The target is a YbjN domain-containing protein from Alphaproteobacteria, possibly just one domain of it: MKHTKVENLDIPYNPLDVIEDIIISNGWEFERDKNKNLHVEVGGNWCEYQLSFGYNEANNIIYISCALDIRISQQKHKEVFSLLAKINEKLTLGHFEVWLEDGWPIYRCSIPFTPNLQLCKKQIERISALTLEECDKFYPAFQFLAWGDKDANESIRNLMLETKGEV

The starting design is an 89-residue helical minibinder: NFLEKKMKELMKLFMEILIILEALAKILHDDDSSDSDDDDDEEKYLENELMNLMKEYMRLMRQFRRKLGGGDDRRKEFIELFRRYILQQ

Backbone model:
Amino acid sequence: MKHTKVENLDIPYNPLDVIEDIIISNGWEFERDKNKNLHVEVGGNWCEYQLSFGYNEANNIIYISCALDIRISQQKHKEVFSLLAKINEKLTLGHFEVWLEDGWPIYRCSIPFTPNLQLCKKQIERISALTLEECDKFYPAFQFLAWGDKDANESIRNLMLETKGEV
Amino acid sequence: NFLEKKMKELMKLFMEILIILEALAKILHDDDSSDSDDDDDEEKYLENELMNLMKEYMRLMRQFRRKLGGGDDRRKEFIELFRRYILQQ
């Protein structure tokens, strides 16, 4: 064949519509916001997580994020940066961040999407499970930072990050 | 006040959970020694305690968060911030 086949035969395809079908098939409660992003409340070991999916059509990127129901004081900026550096070096996929003005700890992962390919349900479920697993694993560190004082934070934070790679 | 007392109660429970996590980490670090039945029983006991405490923590945190203003307000706040921070709009 003389060209990349039928590159324009795919009708407008929003991968969030496929993700919504996955969410519905699993019986999960969700909502769409004004920009058609998907927001799912998922029970975890520590809180109800806000698992969210967005789509950047211009770059063909699916955004996956998960908010921890913790509010970290702006006065803890330096402790937050230190914690984030230690956590993120242990991650294979994605990263944690804290929206400093709002105090929200967020895990986020971005996935390139190829419009001509079907979005694999099992891959979305796997990435969502990984996201929730990382949130469950590191939630205690963020919660302790939010509640603890300086001396207690340092001692317990070292324990929760394990000594495997760092304090 | 009531919310302050509830938060202190939650902090105590959270610290108990962390103590158990520390104890479990020490057992796993020590697991290459000739395995004694005492270590297996202690690990199983601590894992069961952890599960019970995490369930109680989650129950109390749901009550605490509900009294702070309801989940709808927090969810609406997050949805608005998601657009600003994640989608860069």

The site has two neighbouring parts. Binder helices 1 and 2 meet a largely hydrophobic patch formed by the target's loop residue Trp46 and helical Phe144 and Trp147, with Glu48 and Asp69 at its edge. Helix 3 lies across target strands bearing His39, Ser52, Tyr63, Trp99 and Trp104. All structures and binding changes here are computed, and none is measured in the lab. Each mutant is built on, and compared with, the best design so far, called the reference.

The mutant L18Y+M58L+F78M is predicted to bind worse than the start and is dropped. In the reference, binder Leu18 touches target Ile156, Met58 rests on the target's Trp46 and Cys47, and Phe78 sits among its Gln50, Ala67, Trp99, Trp104 and Ile106. Exchanging that ring for a flexible methionine may loosen the packing, but the mutant has no reliable pose to show which mutation matters.

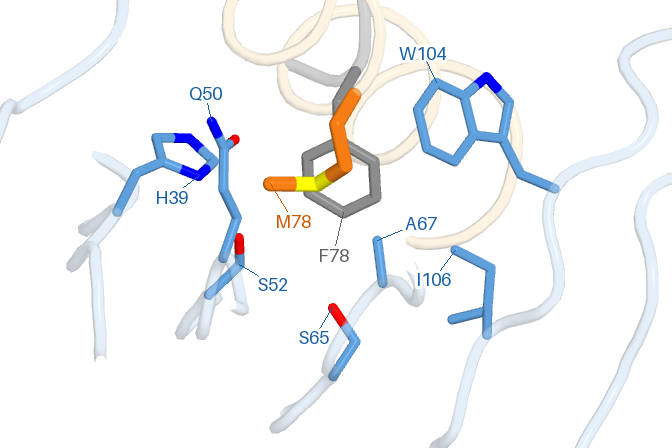
F78M, with the old side chain in gray, the new one in orange, and target residues including Gln50, Ala67 and Trp104 in blue. Dashes in these pictures mark polar contacts in a single prediction; the text follows the consensus of the predictions, so the two can differ.

F82W is predicted to strengthen binding. On binder helix 3, Phe82 lies against the target's Asn37, His39, Ser52 and Gly54. Tryptophan keeps these neighbours, reaches target Phe53 and Trp99, and hydrogen bonds to target Ser65. Small residues line this part of the sheet, which probably leaves room for the larger ring, and the indole offers an NH that phenylalanine lacks. This mutant becomes the reference.

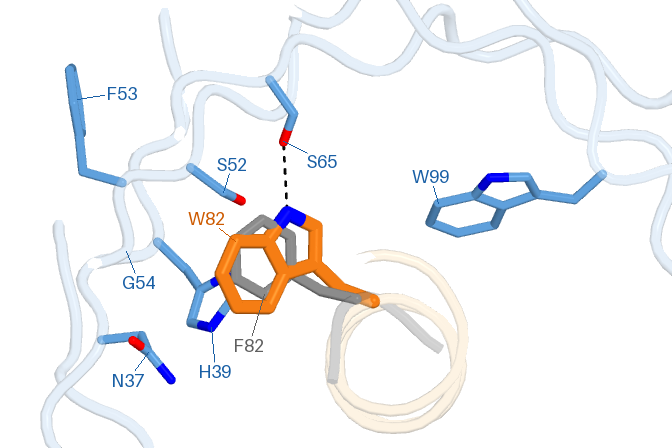
F82W beside target Asn37, His39, Ser52, Ser65 and Trp99.

With M11L+R75E+L81V, predicted binding is much weaker, and the mutations are discarded. Binder Met11 normally packs against target Trp147, Leu81 against target Trp99 and Asp102, and Arg75 forms a salt bridge with target Glu31. Glutamate at 75 would turn that attraction into repulsion. This is a plausible cause, although the mutant's placement is too uncertain to confirm it.

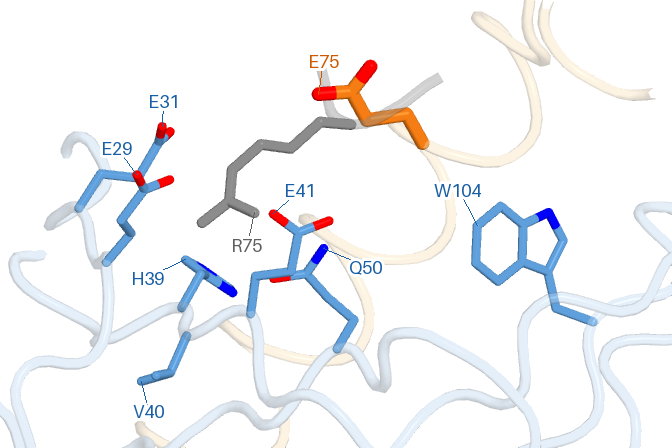
R75E laid onto the reference pose, near target Glu31, His39 and Glu41.

L21F+R65I+R74T underperforms badly in silico, so the reference stands. Binder Leu21 only grazes target Trp46, but Arg65 and Arg74 both form salt bridges with target Asp69, and Arg65 also hydrogen bonds to target Tyr139. Isoleucine and threonine cannot supply the positive charge. With no dependable pose, the loss of those pairings is only a likely explanation.

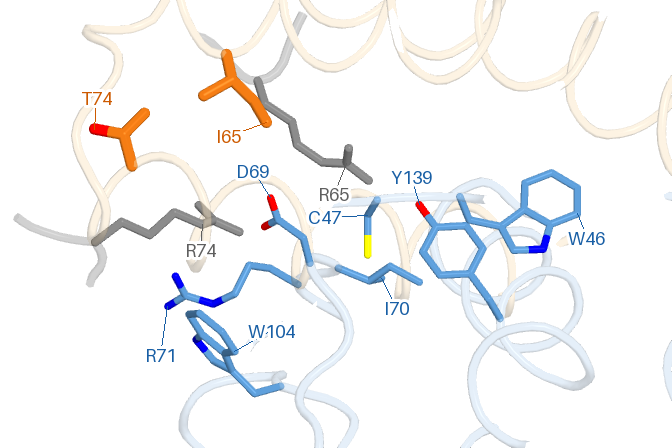
R65I and R74T laid onto the reference pose, around target Asp69, Arg71 and Tyr139.

L21E gives a predicted loss and is not kept. Like the leucine, the binder's glutamate hardly reaches target Trp46, so local contacts explain little. Elsewhere, binder Phe14 loses target Trp147 and Arg74 loses target Trp104, while binder Phe64 picks up Trp147. The charge may disturb how the helices settle.

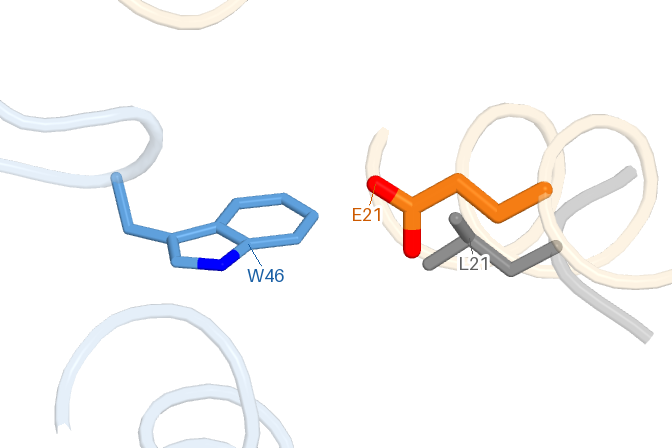
L21E near target Trp46.

Y57H+M58K leaves predicted binding about the same. On binder helix 2, Tyr57 packs against target Trp46 and Trp147; histidine gives up Trp147 but touches target Tyr139 and hydrogen bonds to Gln143 and the Trp46 backbone. Binder Lys58 keeps methionine's packing along target Asn45, Trp46 and Cys47 and adds a hydrogen bond to the Gly44 backbone. The new bonds may merely repay the cost of taking polar groups out of water. The reference does not change.

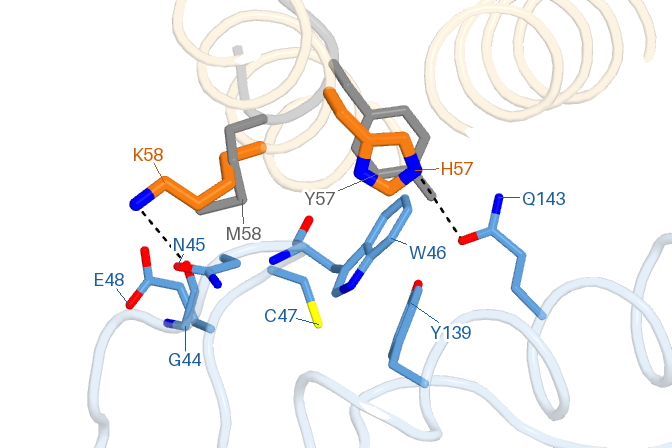
Y57H and M58K beside target Gly44, Trp46, Tyr139 and Gln143.

L21D+M58F+R62L is predicted to weaken binding sharply and is set aside. It removes the salt bridge from binder Arg62 to target Glu48, puts a rigid ring where Met58 follows the target's Trp46 loop, and again makes binder position 21 acidic. Any of these could contribute, and the mutant yields no trustworthy pose to separate them.

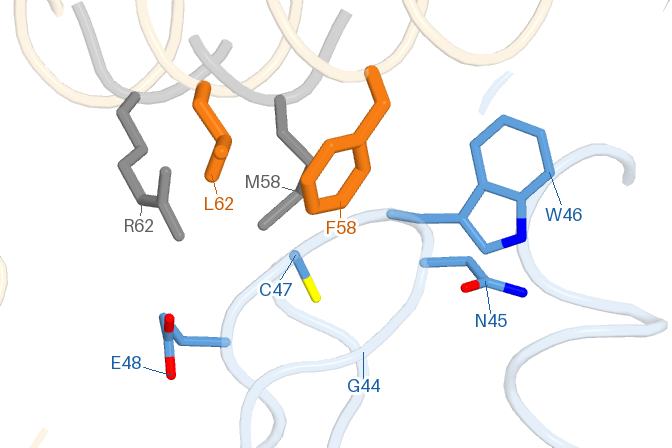
M58F and R62L beside target Asn45, Trp46, Cys47 and Glu48.

M7R+Y57H+L81S outperforms the reference in silico and replaces it. Binder Arg7 packs against target Trp147 as methionine did. Binder His57 stays on target Trp46, trading tyrosine's Trp147 contact for a hydrogen bond to Gln143. On helix 3, where Leu81 packed against target Trp99 and Asp102, serine hydrogen bonds to Asp102 and Trp104. A hydroxyl plausibly suits that acidic neighbour better than a hydrocarbon does, but no mutation can be credited individually.

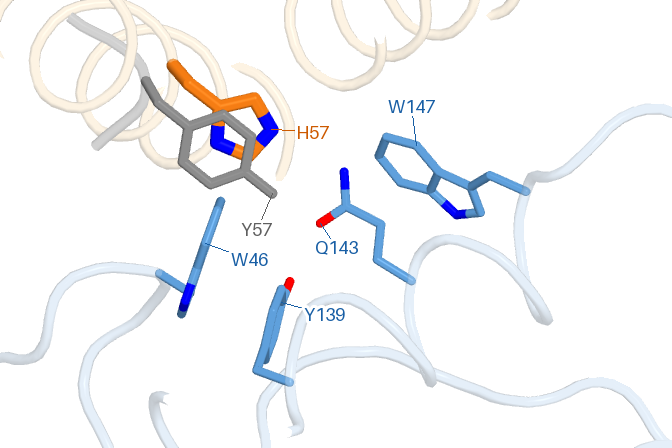
Y57H among target Trp46, Tyr139, Gln143 and Trp147.

R7M+M15A+I86H brings a large predicted loss and goes no further. Binder position 7 touches target Trp147 with either side chain. Alanine at 15, however, no longer reaches target Phe144 as methionine did. Binder Ile86, modelled in this reference against target Asn37, His39 and Ser52, gives way to a histidine against Tyr63. Lost hydrophobic cover on Phe144 and altered seating of helix 3 are both reasonable suspects.

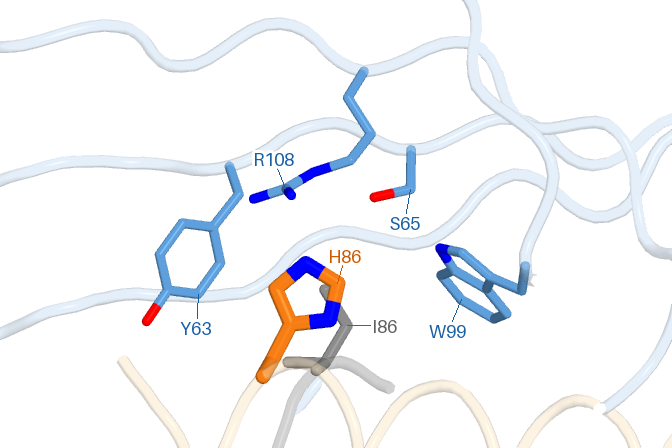
I86H near target Tyr63, Trp99 and Arg108, with the old binder laid onto the new pose.

Predicted binding is stronger with M15F+Y85H, which becomes the reference. Binder Phe15 takes over methionine's contact with target Phe144, putting ring against ring. Binder His85 keeps tyrosine's packing on target Trp99 but loses its contact with Ile106 and its hydrogen bond to Glu97. Better aromatic packing at 15 could be responsible, though the contacts alone do not account for the gain.

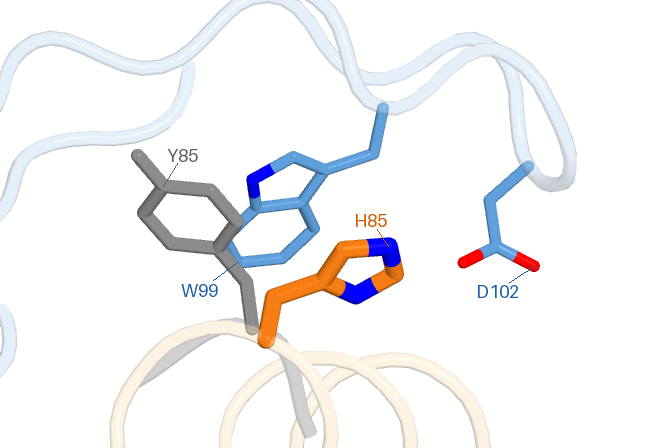
Y85H near target Trp99 and Asp102, with the old binder laid onto the new pose.

M54H+M58K+F64Y, all on binder helix 2, is predicted to bind better and is adopted. His54 keeps methionine's contact with target Asn45 but releases Trp46. Binder Met58 touches only target Gly44 and Cys47 in the reference, whereas lysine runs along the whole stretch from Gly44 to Cys47 and hydrogen bonds to the Gly44 backbone. Binder Tyr64 rests on target Trp147, as phenylalanine did. Lysine's long chain and amine seem suited to this loop, yet M58K also appeared in a neutral mutant, so the gain belongs to the combination.

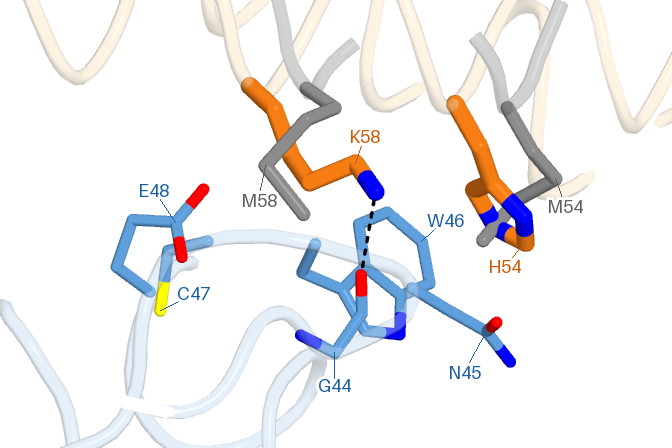
M54H and M58K along target Gly44, Asn45, Trp46 and Cys47.

M61R underperforms in silico and is not retained. Binder Met61 packs against target Cys47 and Trp147. Arginine keeps Cys47 but leaves Trp147, forming a salt bridge and a backbone hydrogen bond with target Asp69. Meanwhile, binder His57 loses its hold on target Trp46 and Gln143. The new charge pair apparently cannot make up for the packing and hydrogen bonding it displaces.

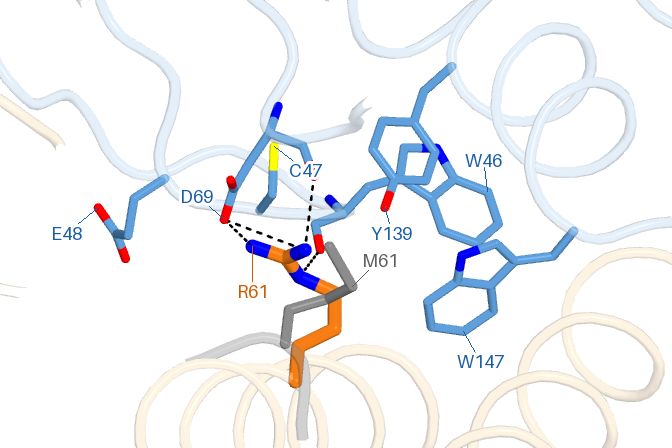
M61R among target Cys47, Asp69 and Trp147.

L87Y makes no appreciable difference to predicted binding. Near the end of binder helix 3, leucine touches target Tyr63, while tyrosine lies against target Asn35 and Asn37 instead. This looks like an even exchange of contacts, and the reference keeps Leu87.

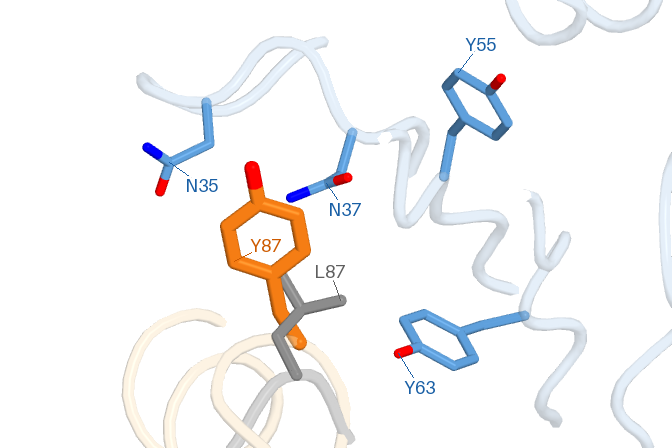
L87Y near target Asn35, Asn37 and Tyr63.

K26R+I86V+L87Y is also predicted to bind about as well as the reference, which stays in place. Binder position 26 makes no lasting target contact with either residue. Shortening binder Ile86 to valine preserves its contact with target Tyr63 but loses Trp99 and Arg108. Binder Tyr87 now keeps target Tyr63 and hydrogen bonds to Asn37 and the Tyr55 backbone. These changes may cancel, or this end of the helix may simply be tolerant.

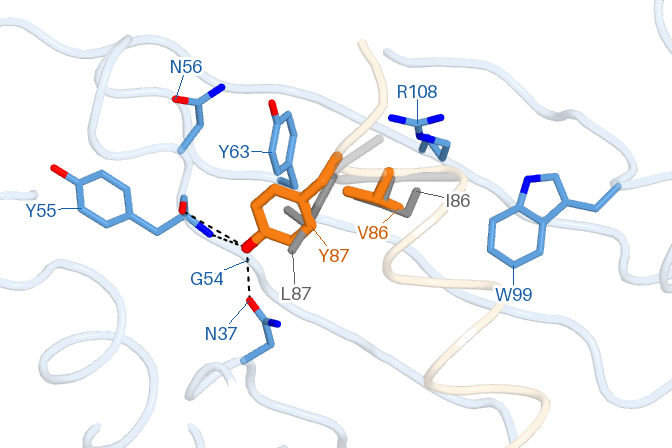
I86V and L87Y near target Asn37, Tyr55, Tyr63, Trp99 and Arg108.

For K58E+I79N+R84N, predicted binding is far weaker, and the mutant is dropped. Binder Glu58 loses lysine's hydrogen bond to target Gly44 and brings a negative charge close to target Glu48. Binder Asn84 gives up arginine's salt bridges with target Glu101 and Asp102. Replacing binder Ile79, which packs on target Asp33 and His39, with asparagine adds hydrogen bonds to Glu31, His39 and Gln50. The poorer charge match with the acidic surface probably outweighs them.

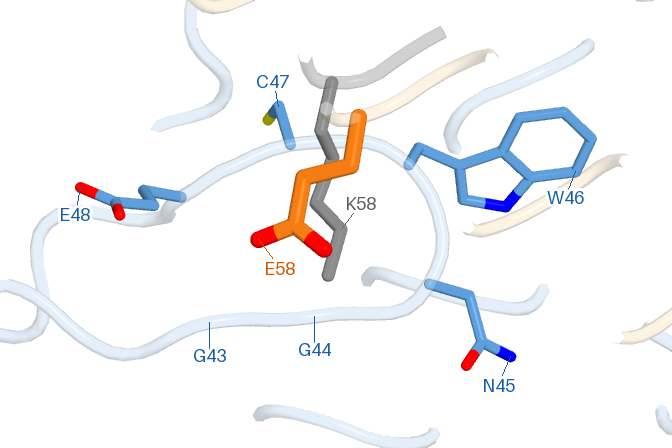
K58E beside target Gly44, Trp46, Cys47 and Glu48.

The best design overall carries M7R+M15F+M54H+Y57H+M58K+F64Y+L81S+F82W+Y85H and is predicted to bind far better than the start, with a confidently modelled interface. Its sequence is: NFLEKKRKELMKLFFEILIILEALAKILHDDDSSDSDDDDDEEKYLENELMNLHKEHKRLMRQYRRKLGGGDDRRKEFIESWRRHILQQ

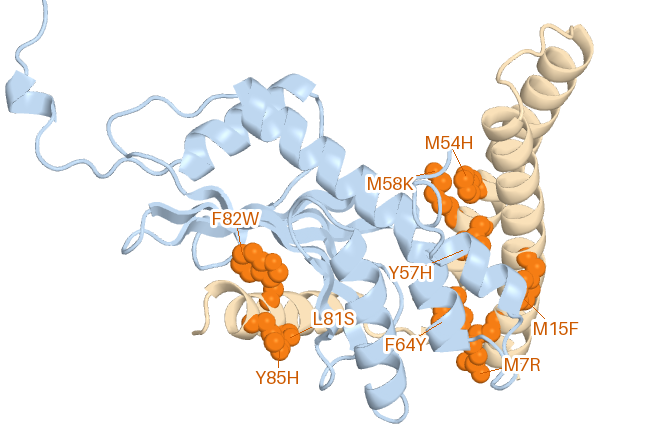
The final complex, with the target in pale blue, the binder in pale orange, and side chains that differ from the start as orange spheres.

Against this target, the predictions favor hydrophobic cover over its Trp46, Phe144 and Trp147, supplied by binder Leu10, Met11, Phe14, Phe15, Met61 and Tyr64. Beside that patch, binder His57 and Lys58 suit the target's Gln143 and loop backbone, though their support comes only from combined mutations. On the sheet, the clearest preference is tryptophan at binder position 82, filling space and bonding to target Ser65. It is accompanied in helix 3 by aromatic Phe78, small polar Ser81, His85 and hydrophobic Ile86, while position 87 accepts leucine or tyrosine.

The predictions also favor keeping binder arginines at 62, 65, 75 and 84, facing the target's Glu48, Asp69, Glu31 and Glu101 with Asp102, respectively; every mutant that replaces one fares much worse, though always alongside other mutations. They argue against glutamate at binder position 21 and arginine at 61 and, less directly, against acids at 58 or 75 and alanine at 15. Extra polar contacts appear worthwhile only when they preserve the packing and charge pairing already in place.